# Antibody substitutions at the Cmr5 interface

The target is the bacterial CRISPR type III-B/RAMP module-associated protein Cmr5.

Target sequence: MMTRDQCYAQAAHKRVSDLKQKYEQEEQKLKTYGSMAHKLPVLIRSAGLAQALTFLYARQLGLQGQLLTHLAETIGKEDDAHLLKDARNAPLREYMRLTQQVLDALLWYKRFAQSVLGVQPGEQTEEEVIENG

Starting antibody Fv, with VH and VL each numbered sequentially: VH: QVQLVQSGAEVKKPGSSVKVSCKASGGNLNKILISWVRQAPGQGLEYLGWININYEFKKYNEKFKGRVTITADKSTSTAYMELSSLRSEDTAVYYCARNSDDYEIASLFAYWGQGTMVTVSS VL: DVVMTQSPLSLPVTLGQPASISCRSSQSIELAGGETILYWFQQRPGQSPRRLIYKVSNRDSGVPDRFSGSGSGTDFTLKISRVEAEDVGVYYCMQMYLGRGTFGQGTKLEIK

Predicted structure:
Amino acid sequence: MMTRDQCYAQAAHKRVSDLKQKYEQEEQKLKTYGSMAHKLPVLIRSAGLAQALTFLYARQLGLQGQLLTHLAETIGKEDDAHLLKDARNAPLREYMRLTQQVLDALLWYKRFAQSVLGVQPGEQTEEEVIENG
Amino acid sequence: QVQLVQSGAEVKKPGSSVKVSCKASGGNLNKILISWVRQAPGQGLEYLGWININYEFKKYNEKFKGRVTITADKSTSTAYMELSSLRSEDTAVYYCARNSDDYEIASLFAYWGQGTMVTVSS
Amino acid sequence: DVVMTQSPLSLPVTLGQPASISCRSSQSIELAGGETILYWFQQRPGQSPRRLIYKVSNRDSGVPDRFSGSGSGTDFTLKISRVEAEDVGVYYCMQMYLGRGTFGQGTKLEIK
Repeated sequence: MMTRDQCYAQAAHKRVSDLKQKYEQEEQKLKTYGSMAHKLPVLIRSAGLAQALTFLYARQLGLQGQLLTHLAETIGKEDDAHLLKDARNAPLREYMRLTQQVLDALLWYKRFAQSVLGVQPGEQTEEEVIENG
Repeated sequence: QVQLVQSGAEVKKPGSSVKVSCKASGGNLNKILISWVRQAPGQGLEYLGWININYEFKKYNEKFKGRVTITADKSTSTAYMELSSLRSEDTAVYYCARNSDDYEIASLFAYWGQGTMVTVSS
Repeated sequence: DVVMTQSPLSLPVTLGQPASISCRSSQSIELAGGETILYWFQQRPGQSPRRLIYKVSNRDSGVPDRFSGSGSGTDFTLKISRVEAEDVGVYYCMQMYLGRGTFGQGTKLEIK
């Protein structure tokens, strides 16, 4: 019987590894995903769970939208829509628990963004360069 | 200026499949999200899904999941919608639509293709 | 699963007079940041749809200022201050709440 943290680690490793395999020759796409995995915990801490997840949902560029789906599945939500609905509607106690669950999952997504995808914190993607230019 | 040009009309038999193309030109070709919408004769609009051409991230209307496949070719800035197991009820004009240059979902449907009539008859 | 209900479904209007089209959602479609992803489209006879309004009230470039959108929560309105002959067509609202986009049934605007 695995702990919740062990389940999150296994789920994150599988999903990040599957992305690596699928997009092996598309390094910039992987960087887009990995960069968001590093940024999202900061966004959650600064703006709160509901706003951070809505920001990711509302802005569809690269693979970062798939991270929202991955997080939902990792913490046991049916899909990204259910996660977003719960984040918007949860009473305070559940909202705080949900926030911690997402942050706990993101620790593993950050780790595997570095170790499996080779994406470091603060790396700028080609999309971010074009976006800022 | 942004333009979307769709492939030509098709006549199909029930049980077959159809693949409609939508080629985007103009605007920022690195920020292309293509949505698909259909309209049966005399009926309203129905959303099918969308794709980010550059990164192949996509979403489907759940009603059509399993029968619709949305794909893209970044090198030609072209999106494709394929509908399988065609029925007479799938007879419709199929439209593609493109976002403005924003990265937001709110920017969807800014520009529309000319439509592709797909007729399913025996 | 969000149902968008338009009224009226048929809207005969005298040229030069105002028109108002209602769109109601089956639940609130406001996102956590306060944004509402709601569109209005115009489809002239024989043409592709054209976006008029996005995010409830933002008019697209090239759309005449006689068109305006408003609303919040579950109730949204498209207004045309003075109807002109070229406004004939079908008007649709659409929402994109949580990735499950749905259109209203359409409102056919005709000149009396």

All structures and changes in binding described here come from computation, not experiment.

## The CDR3 loops and CDR-H2

What does VH E104I do to CDR-H3, where the glutamate forms a salt bridge with target R59? The mutant is inferior by the score, so the starting antibody remains the working design, the base for each new mutant. The isoleucine cannot be placed reliably. It has no charge to offer the arginine, so losing the salt bridge is the likely cost.

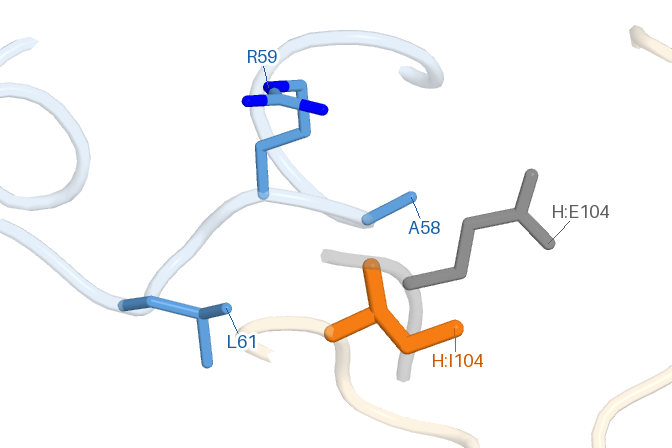
VH E104I, with the old side chain in gray, the new one in orange, and target A58, R59 and L61 in blue. Each close-up shows one of several predicted models, with close polar atoms joined by dashes; a bond that most other predictions lack is treated as absent in the text.

How does VL L98Q fare, given that this CDR-L3 leucine rests on target L84 and K85 while its backbone hydrogen-bonds to target Y57? The substitution is predicted to be deleterious and is dropped. The glutamine's position is uncertain, so contacts cannot explain the result. Its longer reach may put an amide where it fits poorly.

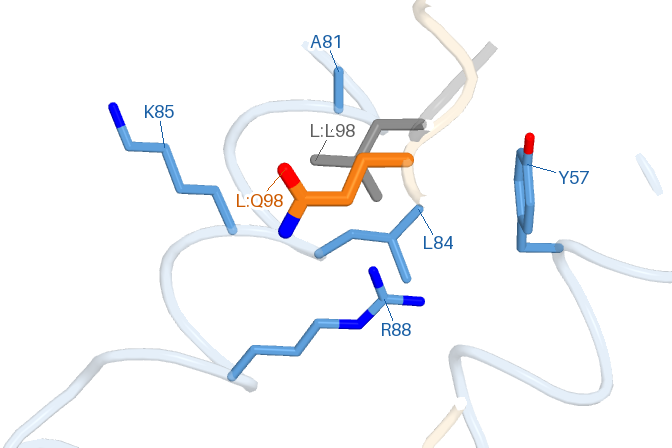
VL L98Q beside target Y57, A81, L84, K85 and R88.

What follows from VH F57I, which replaces a CDR-H2 ring lying against target G65 and Q66? It is predicted to stabilize the complex and enters the working design. Isoleucine keeps the Q66 contact, while VH Y55 gains packing against target Y23 and VH Y103 against target G62. A smaller hydrophobic side chain may let the surrounding loops settle closer.

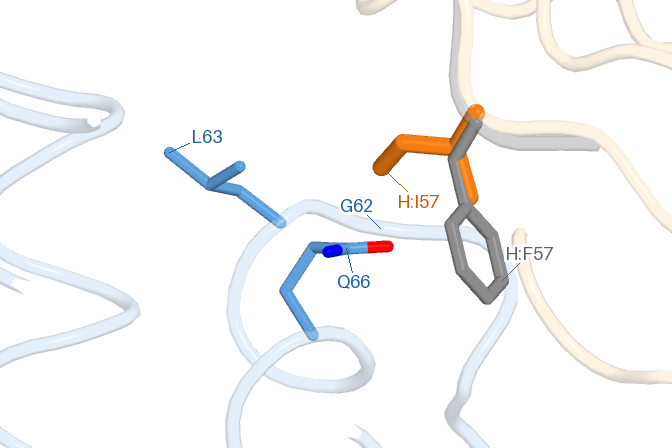
VH F57I near target G62, L63 and Q66, with the old binder laid onto the new pose.

VH N52, also in CDR-H2, hydrogen-bonds to the backbone of target L61, so what happens with VH N52Y? This mutant is far inferior by the score, and asparagine stays. No dependable placement emerges for the tyrosine. A short amide can meet a backbone at close range, and a large ring probably cannot reproduce that geometry.

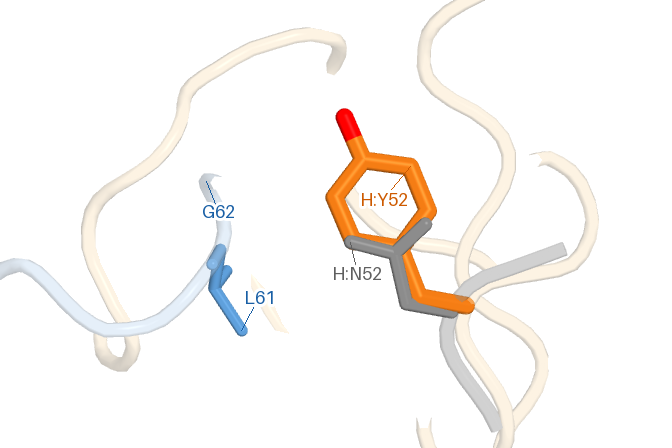
VH N52Y next to target L61 and G62.

## CDR-L1 and the VH loops

What comes of pairing VL E35L and VL I37L in CDR-L1, where the glutamate grazes target A58 and the isoleucine has no consistent contact? Together they are predicted to be beneficial, and both are kept. VL L35 packs against target T54, and VL L37 brushes target Y57. Elsewhere, VH K59 gains a hydrogen bond to target Q60, and VH L108 meets target L61. Leucine plausibly suits this uncharged patch of helix better than a carboxylate does, but neither substitution can be credited alone.

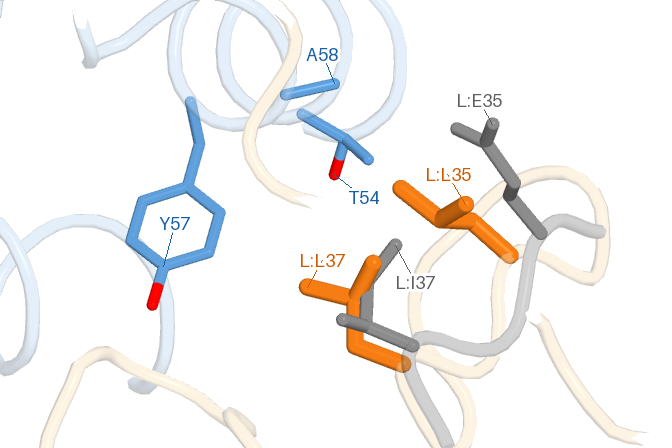
VL E35L and VL I37L with target T54, Y57 and A58.

Does VH D102S matter, when this CDR-H3 aspartate makes no lasting contact with the target? The mutant is superior by the score and becomes the working design. Serine only skims target L61, and VL L98 gains packing against target Y57. These contacts explain little, though removing a charge near a hydrophobic residue could make that region easier to bury.

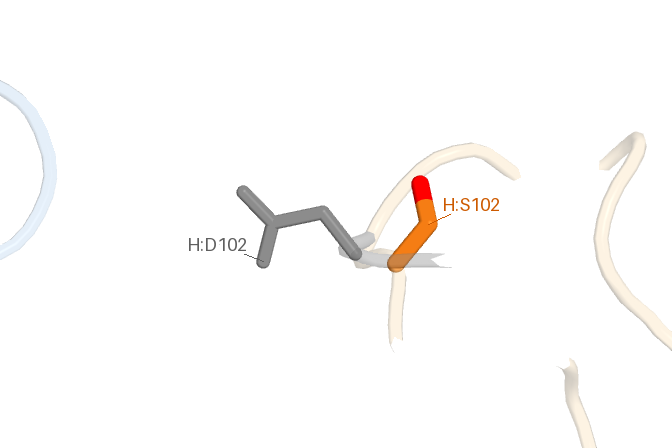
VH D102S, with no target residue close enough to be drawn.

How does the interface respond to VL L31Y, at a CDR-L1 leucine nestled against target Y57 and L84? The substitution is predicted to destabilize the complex greatly, so leucine remains. Tyrosine packs against target T54 and Y57 and hydrogen-bonds to the latter, but leaves L84. The bond from VH K59 to target Q60 and the packing of VL L98 on target Y57 disappear, although VH I105 now reaches Y57. The ring seems to disturb a fit worth more than its new contacts.

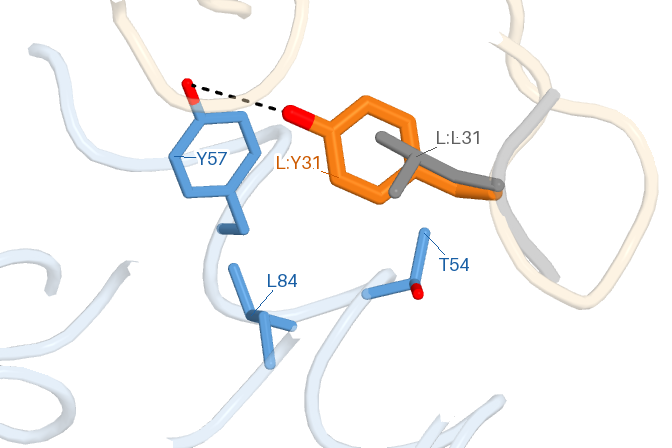
VL L31Y among target T54, Y57 and L84.

What is the effect of VH N54M, at a CDR-H2 residue whose backbone hydrogen-bonds to target K29? It is predicted to be neutral and is not adopted. Methionine makes only glancing contact with K29, and the bond is gone, suggesting that this interaction contributes little.

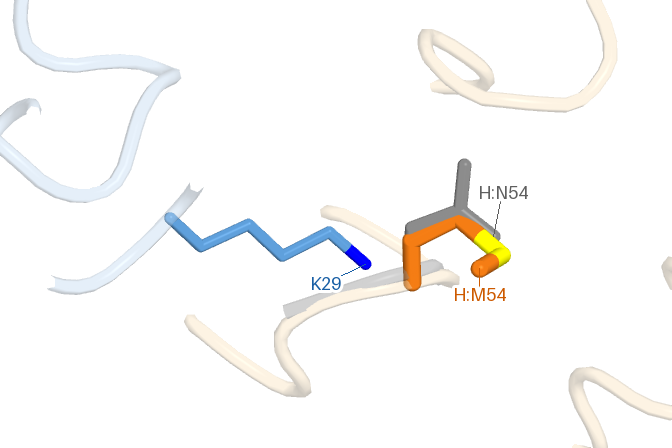
VH N54M beside target K29.

What if VH E104D shortens the salt-bridge partner of target R59 while VL L31D replaces the leucine on target Y57 and L84? The pair is predicted to be strongly deleterious, and neither is kept. The binding pose shifts. VH D104 merely grazes target L61, while VL D31 takes over the bridge to R59 and lies against target T54 and F55. VH W50 trades target L61 for Y57, and other CDR-H2 contacts rearrange. Moving the bridge may pull the antibody out of register, though the two substitutions' effects cannot be separated.

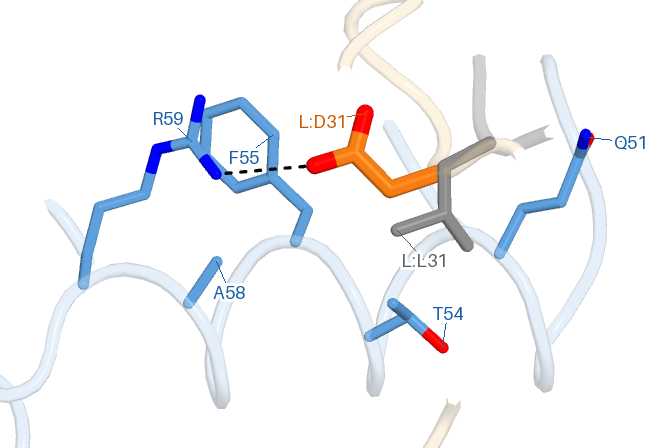
VL L31D with target Q51, T54, F55, A58 and R59, the old binder overlaid on the new pose.

## Target R88 and the Q60–L61 loop

How does VL Y97F perform in CDR-L3, where the tyrosine hydrogen-bonds to target R88? By the score it is superior, and it joins the working design. Phenylalanine packs against R88 instead. Arginine offers a flat face and a hydrocarbon stem as well as bonding groups, and the hydroxyl's bond may not have repaid the cost of leaving water.

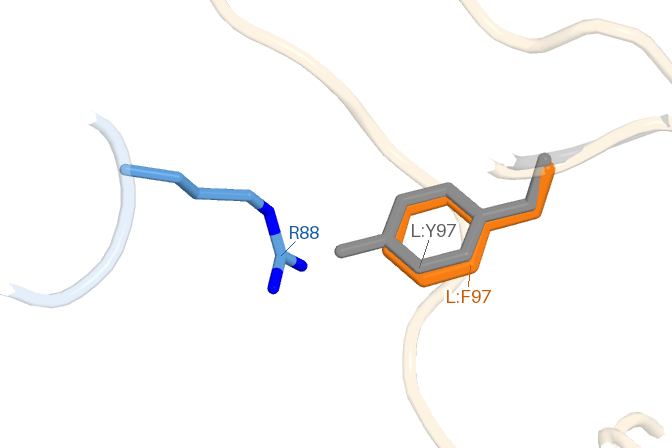
VL Y97F next to target R88.

What happens when VH L33V trims a CDR-H1 leucine that contacts target L61? The substitution is predicted to be beneficial and is carried forward. Valine touches the same residue, so the contacts do not reveal why. Its shorter, branched side chain may simply fit more comfortably.

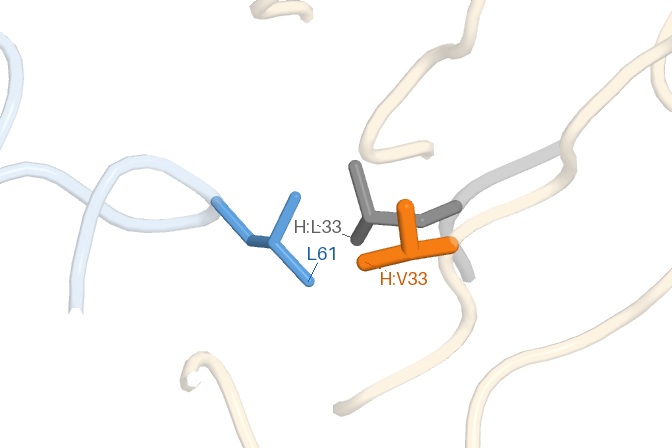
VH L33V against target L61.

VH W50 in CDR-H2 covers target Q60 and L61, and the backbone of VL G99 in CDR-L3 bonds to target Y57, so what do VH W50N and VL G99W do together? They are predicted to destabilize the complex, and both are discarded. VL W99 keeps the backbone bond, packs against target Y57 and Q60, and hydrogen-bonds to target D80, while VH N50 has no stable contact. Some packing appears elsewhere, but VH N54, E56 and K59 lose their hydrogen bonds to the target. The new ring may be a poor replacement for the old one, although either substitution could be responsible.

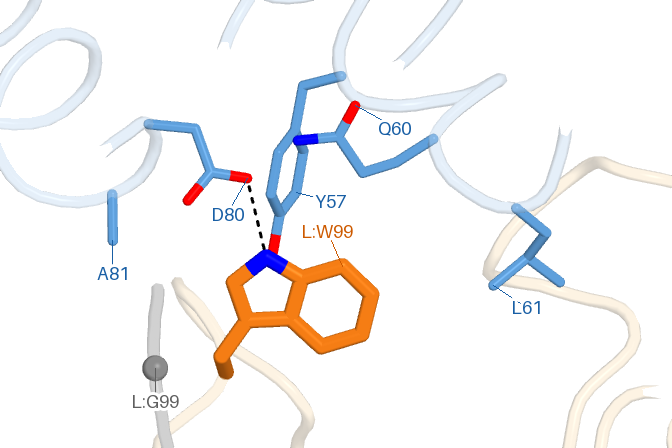
VL G99W with target Y57, Q60, L61, D80 and A81.

## The VL loops along the target helices

How does VL L98N compare with a leucine that now touches target Y57, A81, L84 and K85 and bonds to Y57 through its backbone? The two are about level by the score, and the working design keeps leucine. Asparagine only brushes target Y57 and A81. VL F97 gains a backbone bond to target Y57, while VL E30 loses one to target R88. Leucine's packing thus appears dispensable here. The earlier glutamine penalty may reflect length, or the different antibody background, more than polarity.

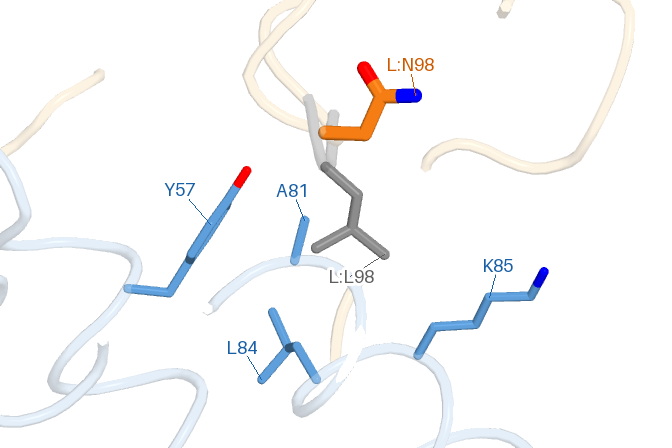
VL L98N near target Y57, A81, L84 and K85.

What does VL G33A change by adding a methyl group to a CDR-L1 glycine that skims target Q51? The prediction is neutral, and glycine stays. Alanine makes no persistent contact. Around target Y57, VL L37 gains packing and VL M96 a backbone bond, while VL L98 loses packing, shifts that may cancel out.

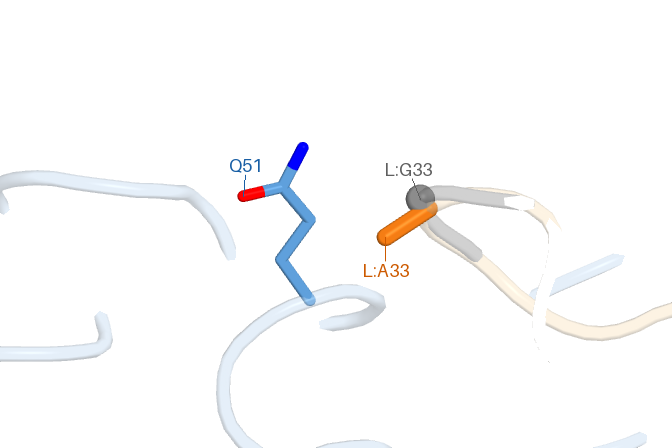
VL G33A beside target Q51.

And VL G33S, at that same glycine next to target Q51? This mutant is essentially unchanged by the score and is set aside. Serine lightly touches target Q51 and T54, and VL L98 again loses its packing on target Y57. The position seems peripheral enough to accept several small residues.

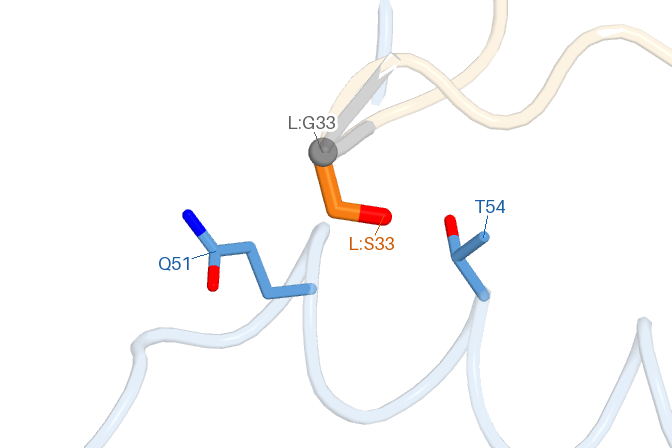
VL G33S with target Q51 and T54.

What results when VL F97V removes the ring resting on target R88? The substitution is predicted to be neutral, so phenylalanine is retained. Valine's backbone bonds to target Y57, and VL L31 picks up target T54 and R88, while VL L98 loses packing on target Y57, A81 and L84. Since valine does about as well, the earlier gain here probably owes more to removing the hydroxyl than to aromatic packing.

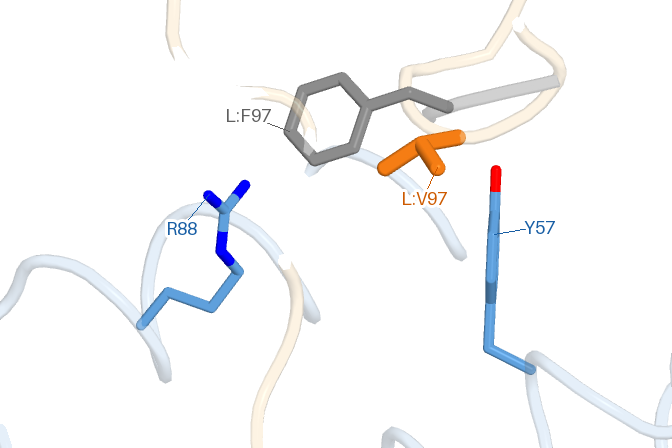
VL F97V near target Y57 and R88.

## The whole interface

The best design carries VH L33V, F57I and D102S with VL E35L, I37L and Y97F. It is far superior to the starting antibody by the score, and its interface is predicted with confidence.

Final sequences: VH: QVQLVQSGAEVKKPGSSVKVSCKASGGNLNKIVISWVRQAPGQGLEYLGWININYEIKKYNEKFKGRVTITADKSTSTAYMELSSLRSEDTAVYYCARNSDSYEIASLFAYWGQGTMVTVSS VL: DVVMTQSPLSLPVTLGQPASISCRSSQSIELAGGLTLLYWFQQRPGQSPRRLIYKVSNRDSGVPDRFSGSGSGTDFTLKISRVEAEDVGVYYCMQMFLGRGTFGQGTKLEIK

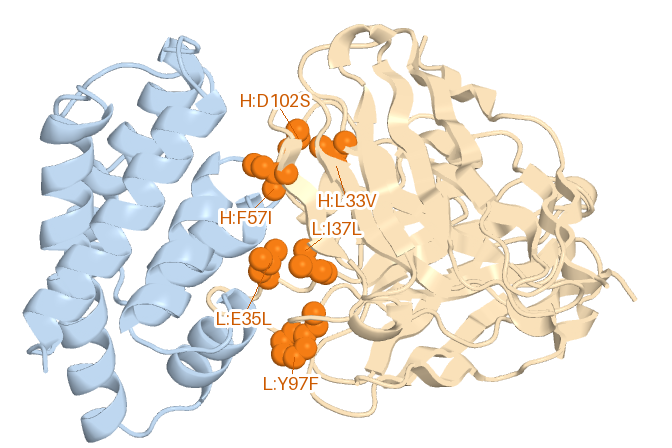
The final complex, with the target in pale blue, the binder in pale orange, and side chains that differ from the start as orange spheres.

At the target's Q60–G62 loop, the predictions favor a short amide at VH 52 to bond to the backbone. Hydrophobic side chains surround target L61, namely VH V33, W50, Y103 and L108. Valine is preferred to leucine at VH 33, and isoleucine to phenylalanine at VH 57. Glutamate at VH 104 pairs with target R59, whereas VH 102 does better with serine than with aspartate.

Along the target helices, the predictions favor leucine at VL 31 against target Y57 and L84, the leucine pair at VL 35 and 37, and a nonpolar residue at VL 97 near target R88. VL 98 accepts leucine or asparagine, VL 33 accepts small residues, and VH 54 tolerates methionine.

They disfavor tyrosine at VH 52 or VL 31, isoleucine at VH 104 and glutamine at VL 98. They also argue against paired aspartates at VH 104 and VL 31, and against moving the tryptophan from VH 50 to VL 99. On this target, new contacts at one position need weighing against those displaced elsewhere.